# Nanobody substitutions against a PTS EIIB type-5 domain

The site on this PTS EIIB type-5 domain-containing protein from Bacillota posed a problem of mixed chemistry. One helix placed acidic, basic and aliphatic side chains close together, while neighbouring loops offered more charges and backbone groups. A binder had to accommodate them all within a small area.

Target sequence: MDQPIVCISPGPRGWGIPLEVSISDKRRKIVCIAGGGIHPVAKRIAELSGGEAVDGFTTIVPDAETACVVVNCGGTLRLGLFPKKGLKTVNINPVSPSGPFAAFIKPGIYVSAVGLAQIQVKKEESP

Starting nanobody: EVQLVESGGGVVQPGGSLRLSCVASRITVSKSAMAWYRQTPGNQRDWLATILLDGTTVYADSVKGRFTVSRDNAKNTVYLQMNSLRPEDTALYYCRDNKHGYWGQGTLVTVSS

This is the structural model for those sequences.
Amino acid sequence: MDQPIVCISPGPRGWGIPLEVSISDKRRKIVCIAGGGIHPVAKRIAELSGGEAVDGFTTIVPDAETACVVVNCGGTLRLGLFPKKGLKTVNINPVSPSGPFAAFIKPGIYVSAVGLAQIQVKKEESP
Amino acid sequence: EVQLVESGGGVVQPGGSLRLSCVASRITVSKSAMAWYRQTPGNQRDWLATILLDGTTVYADSVKGRFTVSRDNAKNTVYLQMNSLRPEDTALYYCRDNKHGYWGQGTLVTVSS
Repeated sequence: MDQPIVCISPGPRGWGIPLEVSISDKRRKIVCIAGGGIHPVAKRIAELSGGEAVDGFTTIVPDAETACVVVNCGGTLRLGLFPKKGLKTVNINPVSPSGPFAAFIKPGIYVSAVGLAQIQVKKEESP
Repeated sequence: EVQLVESGGGVVQPGGSLRLSCVASRITVSKSAMAWYRQTPGNQRDWLATILLDGTTVYADSVKGRFTVSRDNAKNTVYLQMNSLRPEDTALYYCRDNKHGYWGQGTLVTVSS
């Protein structure tokens, strides 16, 4: 299935390289663990990717169904939890990798300081 | 029961135009990102275009400039205007409700001389 690829760039003072998110029929949930319901960043990723934004505080989503996770983490205790599971992680907060799971936070799995301006459908370039 | 019903497919010559419709029931098209896909025999469905809740539209590079997705909230309908059609646009065309993951049954477009 040739789904749109959503490119999520680090924002100002953010960490990481652009992250690519796409969905499949079985892996289409955009799990938001940012507090205050489903954050606009998670909604935009879902709308562009064709996935479903889900409030991770009120709904349990299996890792196998999760296309990416959106967090608003200013601290380090849980920052690397999702990268440790191999889940692409988008942080609204500009926090760089740190904390007990920092070893799992590598380029290509985590980006930070993400706002709406950082989210777009990947463009193909002609040679 | 949620249903997406595509219509407007048919046979058209290269360079021609068609407008596809997707009428939704039991969901509100303005409350979901709605997308168009197409499928040729033996291949996966390919994404073509999406209209977001705020009306912003995005397109696959293969159809940009030729296809336009739009929405009529009063009729609970999403459209795909297809211009400058080519033989490679021949496919079964599907509407998708992205929020819920529902698909229509498809409408066939054949572009042949």

All structures and outcomes came from prediction rather than measurement, and real binding may differ. Numbering ran sequentially along each chain, without an antibody scheme. Each variant was compared with the baseline, the best design so far, and its substitutions were kept only if it replaced that baseline.

## 1. L53S and H100R

Binder L53 in CDR2 packed against target E47 and hydrogen-bonded to it through its backbone; H100 in CDR3 grazed target R28. The pair likely favored complex formation and became the baseline. S53 kept the backbone bond and added a side-chain bond to E47, while R100 still only grazed R28. A hydroxyl plausibly suited the carboxylate better than leucine did, although neither substitution was tested alone.

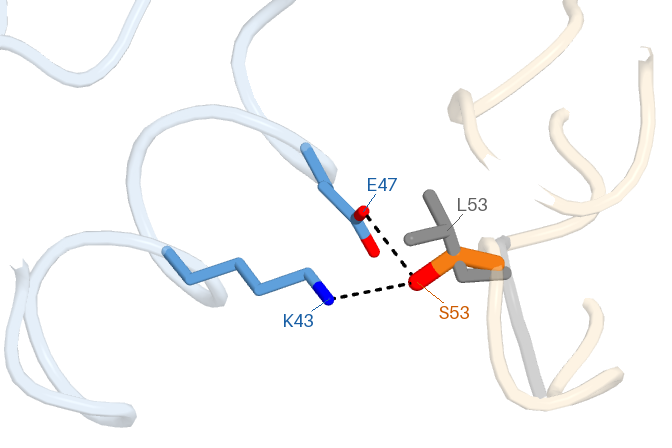
L53S near target K43 and E47, with the old side chain gray, the new one orange and target residues blue. Only one of the repeated predictions is pictured each time, with dashes for its possible hydrogen bonds; only those that persist from model to model count as bonds in the text.

## 2. L52I and N98D

Binder L52 in CDR2 rested on target R44, E47 and L48. N98 in CDR3 lay against target G50 and hydrogen-bonded to R28 and the E47 backbone. There was reason to expect far weaker binding, and no reliable pose emerged. Aspartate could not donate a hydrogen bond as the amide could, and isoleucine's branching may have fitted the helix poorly.

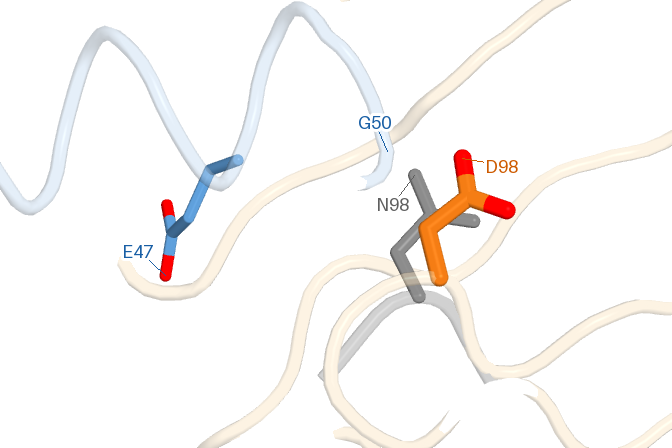
N98D overlaid on the earlier pose, with target E47 and G50.

## 3. S53D and R96G

Binder S53 hydrogen-bonded to target E47, and R96 in CDR3 bonded to the target G50 backbone despite lying near positively charged R28. The predicted verdict was greatly reduced binding, without a dependable pose. Glycine removed the side chain that reached G50, and aspartate may have repelled E47.

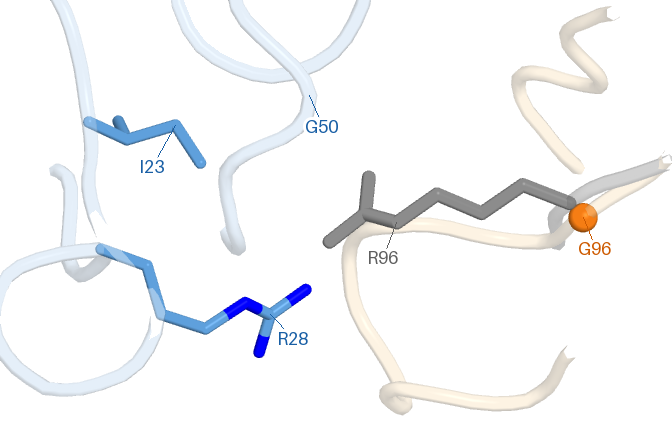
R96G overlaid on the earlier pose, with target I23, R28 and G50.

## 4. L52V and N98T

Binder L52 covered target R44, E47 and L48, while N98 engaged R28, E47 and G50. These substitutions likely disfavored complex formation strongly. V52 reached only E47, and T98 kept the R28 and G50 contacts but not the E47 bond. The S53 backbone bond to E47 and the R96 bond to G50 also disappeared, suggesting that the shorter side chains had unsettled their neighbours.

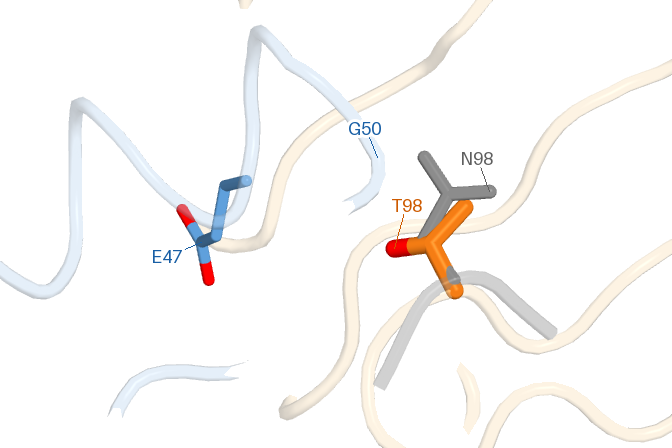
N98T with target E47 and G50.

## 5. S32I and T56I

Binder S32 in CDR1 brushed target E47, and T56 in CDR2 had no lasting target contact. There was reason to expect stronger binding, and both substitutions joined the baseline. I32 still only brushed E47, and I56 lightly touched target R44. Such faint contacts did not explain the gain.

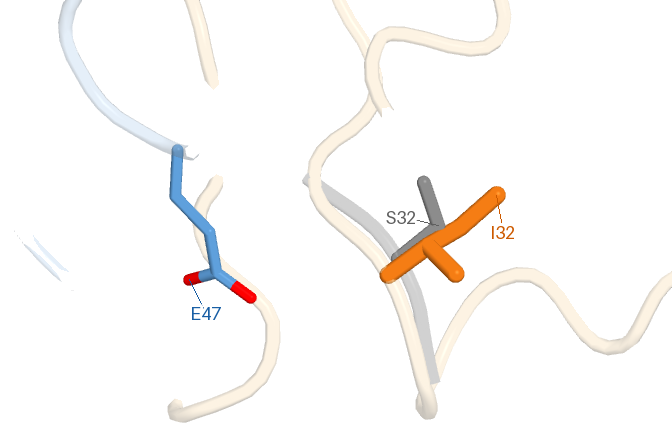
S32I beside target E47.

## 6. V58L and R96K

Binder V58 in CDR2 sat against target L48 and V121, and R96 bonded to the G50 backbone. The computed verdict was sharply reduced binding, with no trustworthy pose. Both substitutions were conservative, so charge and hydrophobicity alone seemed insufficient: leucine changed the shape, and lysine lacked arginine's reach and flat donor group.

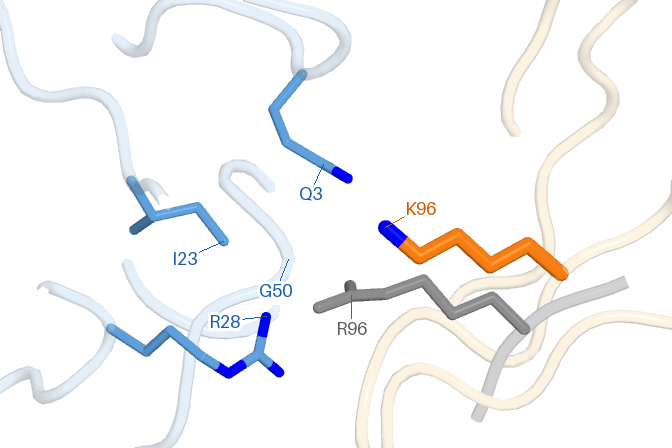
R96K with target Q3, I23, R28 and G50.

## 7. A33N and N98H

Binder A33 in CDR1 packed against target E47. N98 lay on target G50, with its backbone bonded to R28. The pair likely disfavored complex formation heavily, and the model found no convincing arrangement. Either larger side chain may have crowded the end of the target helix.

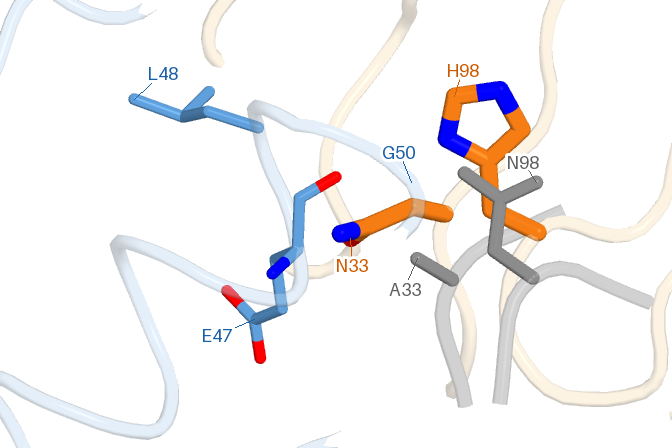
N98H and A33N with target E47, L48 and G50.

## 8. D54W and R96T

Binder D54 in CDR2 formed a salt bridge with target R44, and R96 bonded to the G50 backbone. There was reason to expect much weaker binding, and the pose was uncertain. Tryptophan could not supply the negative charge, and threonine was probably too short to reach G50.

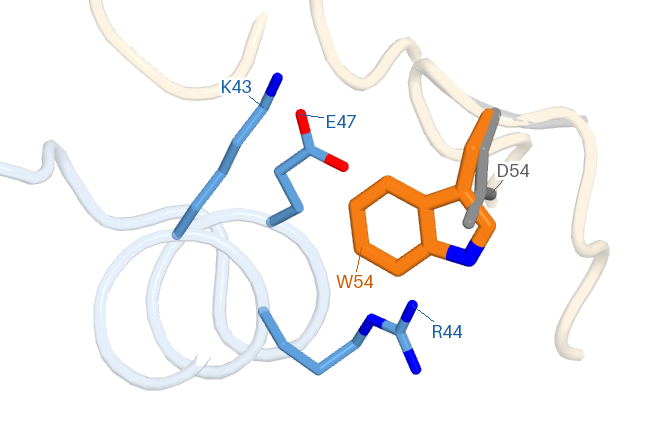
D54W overlaid on the earlier pose, with target K43, R44 and E47.

## 9. K31E and I56G

Binder K31 in CDR1 made no persistent target contact, and I56 skimmed target R44. The predicted verdict was essentially unchanged binding, so the baseline stayed. Neither E31 nor G56 touched the target consistently. Both positions appeared peripheral, although opposing effects could have cancelled.

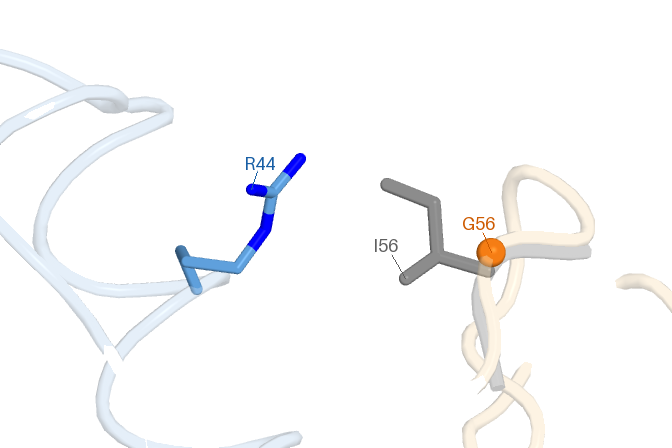
I56G near target R44.

## 10. V58I and N98Y

Binder V58 contacted target L48 and V121, while N98 contacted R28 and G50. The substitutions likely disfavored complex formation severely and gave no credible pose. Tyrosine's ring may have been too bulky beside G50, though isoleucine's extra carbon could also have disturbed the packing.

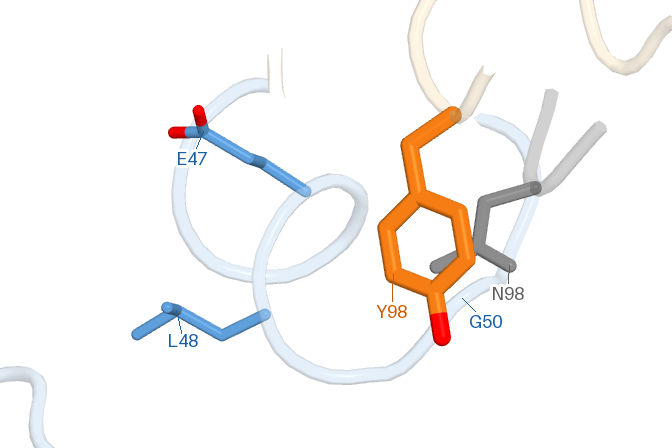
N98Y with target E47, L48 and G50.

## 11. S53E and K99T

Binder S53 bonded to target E47, and the backbone of K99 in CDR3 bonded to target R28. There was reason to expect far weaker binding. The pose shifted, with E53 forming a salt bridge to target R44 and T99 bonding to and packing on E47. Binder framework residues Y37 and W47 lost target Q3 and V121, respectively. New contacts elsewhere, including binder Q44 on target D25, apparently did not compensate.

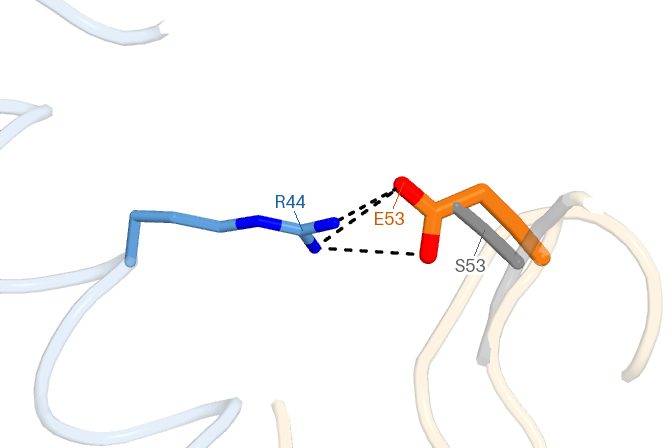
S53E near target R44, with the old binder overlaid on the new pose.

## 12. I56V and V58Y

Binder I56 lightly touched target R44, and V58 packed against L48 and V121. The modelled verdict was greatly reduced binding, with no reliable placement. Since position 56 had accepted glycine in variant 9, the likelier cause was tyrosine overfilling valine's space.

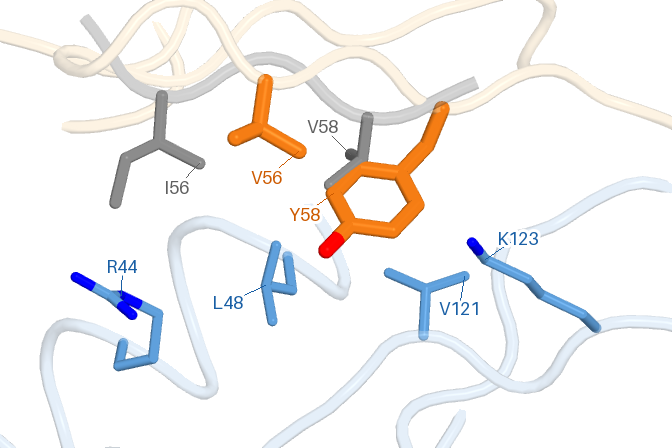
V58Y and I56V with target R44, L48, V121 and K123.

## 13. S53V and N98D

Binder S53 hydrogen-bonded to target E47, while N98 touched G50 and bonded to R28. The pair likely disfavored complex formation strongly, leaving the pose unresolved. Valine lacked serine's hydroxyl, and D98 may have been poorly suited to the nearby target backbone carbonyls.

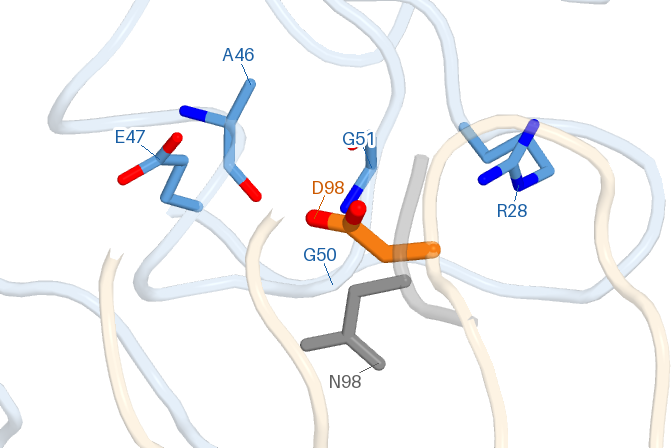
N98D overlaid on the earlier pose, with target R28, A46, E47, G50 and G51.

## 14. I32V and I56G

Binder I32 and I56 grazed target E47 and R44, respectively. There was reason to expect weaker binding. V32 still grazed E47, G56 lost contact, and binder D61 came near the like charge of target E124. Comparison with variant 9 pointed tentatively to I32V, although K31E might have masked a cost of I56G there.

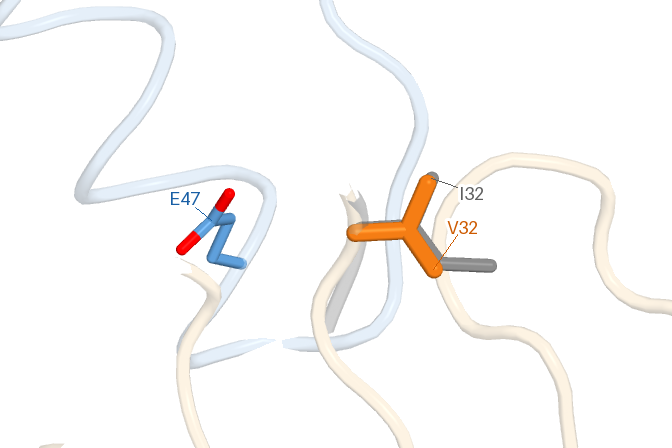
I32V beside target E47.

## 15. S53R and N98Q

Binder S53 bonded to target E47, and N98 engaged R28 and G50. The predicted verdict was severely reduced binding, without a believable pose. Glutamine retained the amide but extended it, perhaps too far, while arginine added bulk and charge beside the helix.

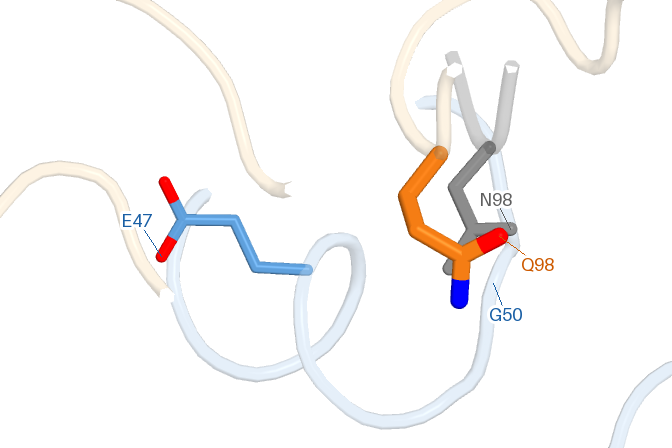
N98Q with target E47 and G50.

## 16. R96N and N98T

Binder R96 and N98 both contacted target G50, and N98 also bonded to R28. Replacing them likely disfavored complex formation heavily, and no dependable pose remained. Shortening both side chains may have left this target loop unsupported.

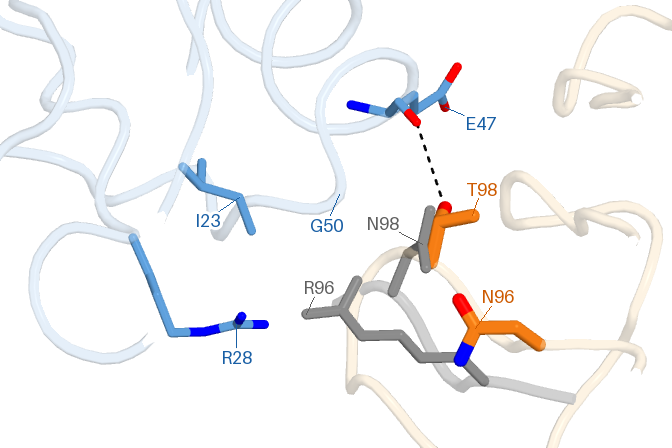
N98T and R96N with target I23, R28, E47 and G50.

## 17. K99G and G101P

In CDR3, binder K99 bonded to target R28 through its backbone, and G101 brushed the same residue. There was reason to expect much weaker binding. G99 only skimmed target R28, G51 and E52, and P101 made no lasting contact. The S53 backbone bond to E47, the R96 bond to G50 and the N98 bond to R28 were lost too. Changed backbone flexibility probably reshaped CDR3.

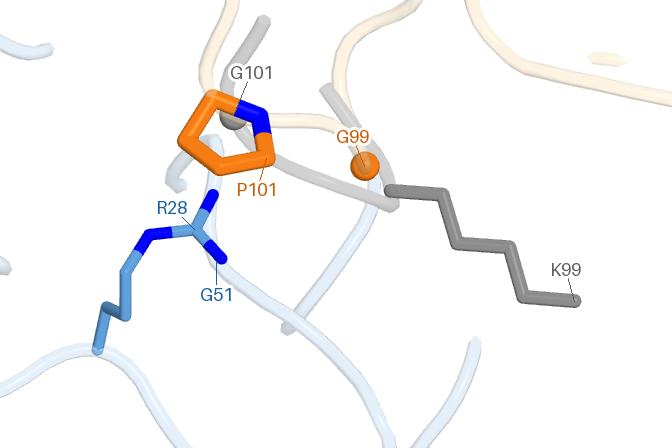
K99G and G101P with target R28 and G51.

## 18. S53R and R100D

Binder S53 bonded to target E47, and R100 grazed target R28. The computed verdict was reduced binding. R53 formed a salt bridge with E47 but approached positively charged R44, and D100 had no stable contact. The pose shifted: binder A33 gained a backbone bond to E47, while Y37 and W47 again lost target Q3 and V121. The milder decline than in variant 15 suggested that N98Q had contributed there.

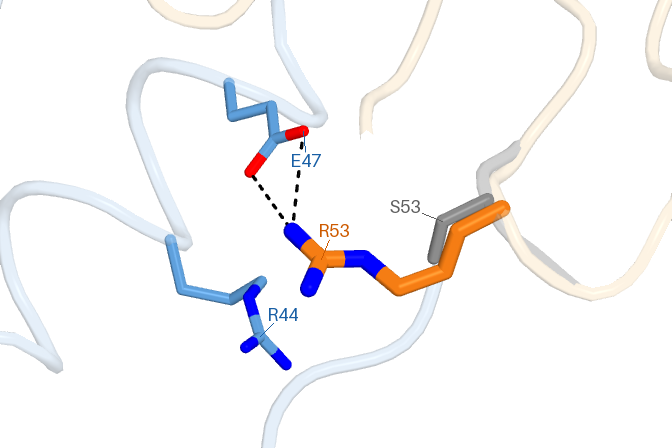
S53R near target R44 and E47, with the old binder overlaid on the new pose.

## What the predictions favored

Variant 5 was the best design, carrying S32I, L53S, T56I and H100R. Its interface was confidently modelled, and it was predicted to bind far better than the starting nanobody.

Final sequence: EVQLVESGGGVVQPGGSLRLSCVASRITVSKIAMAWYRQTPGNQRDWLATILSDGITVYADSVKGRFTVSRDNAKNTVYLQMNSLRPEDTALYYCRDNKRGYWGQGTLVTVSS

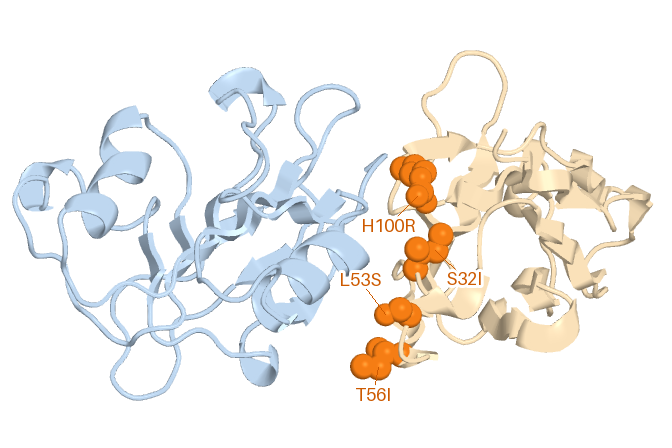
The whole final complex, with the target pale blue, the binder pale orange and the changed side chains as orange spheres.

Along the target helix, the predictions favored a small binder A33 and a hydroxyl-bearing S53 against E47, an acidic D54 opposite R44, and closely fitted aliphatic L52 and V58 around L48. In CDR3, they favored arginine at 96 and asparagine at 98 against target G50, with the backbones of 98 and 99 positioned to bond to R28. The binder framework completed the interface, with Y37 on target Q3, W47 on Q3, P4 and V121, and D61 bonded to the E124 backbone. Isoleucine at 32 was tentatively preferred, while positions 31 and 56 looked more permissive.

Because substitutions came in pairs, individual preferences remained inferences. The predictions argued against replacing binder L52, V58, R96 or N98, even conservatively, against altering the flexibility of CDR3, and against charged side chains at 53, whose new salt bridges came with shifted poses and lost framework contacts.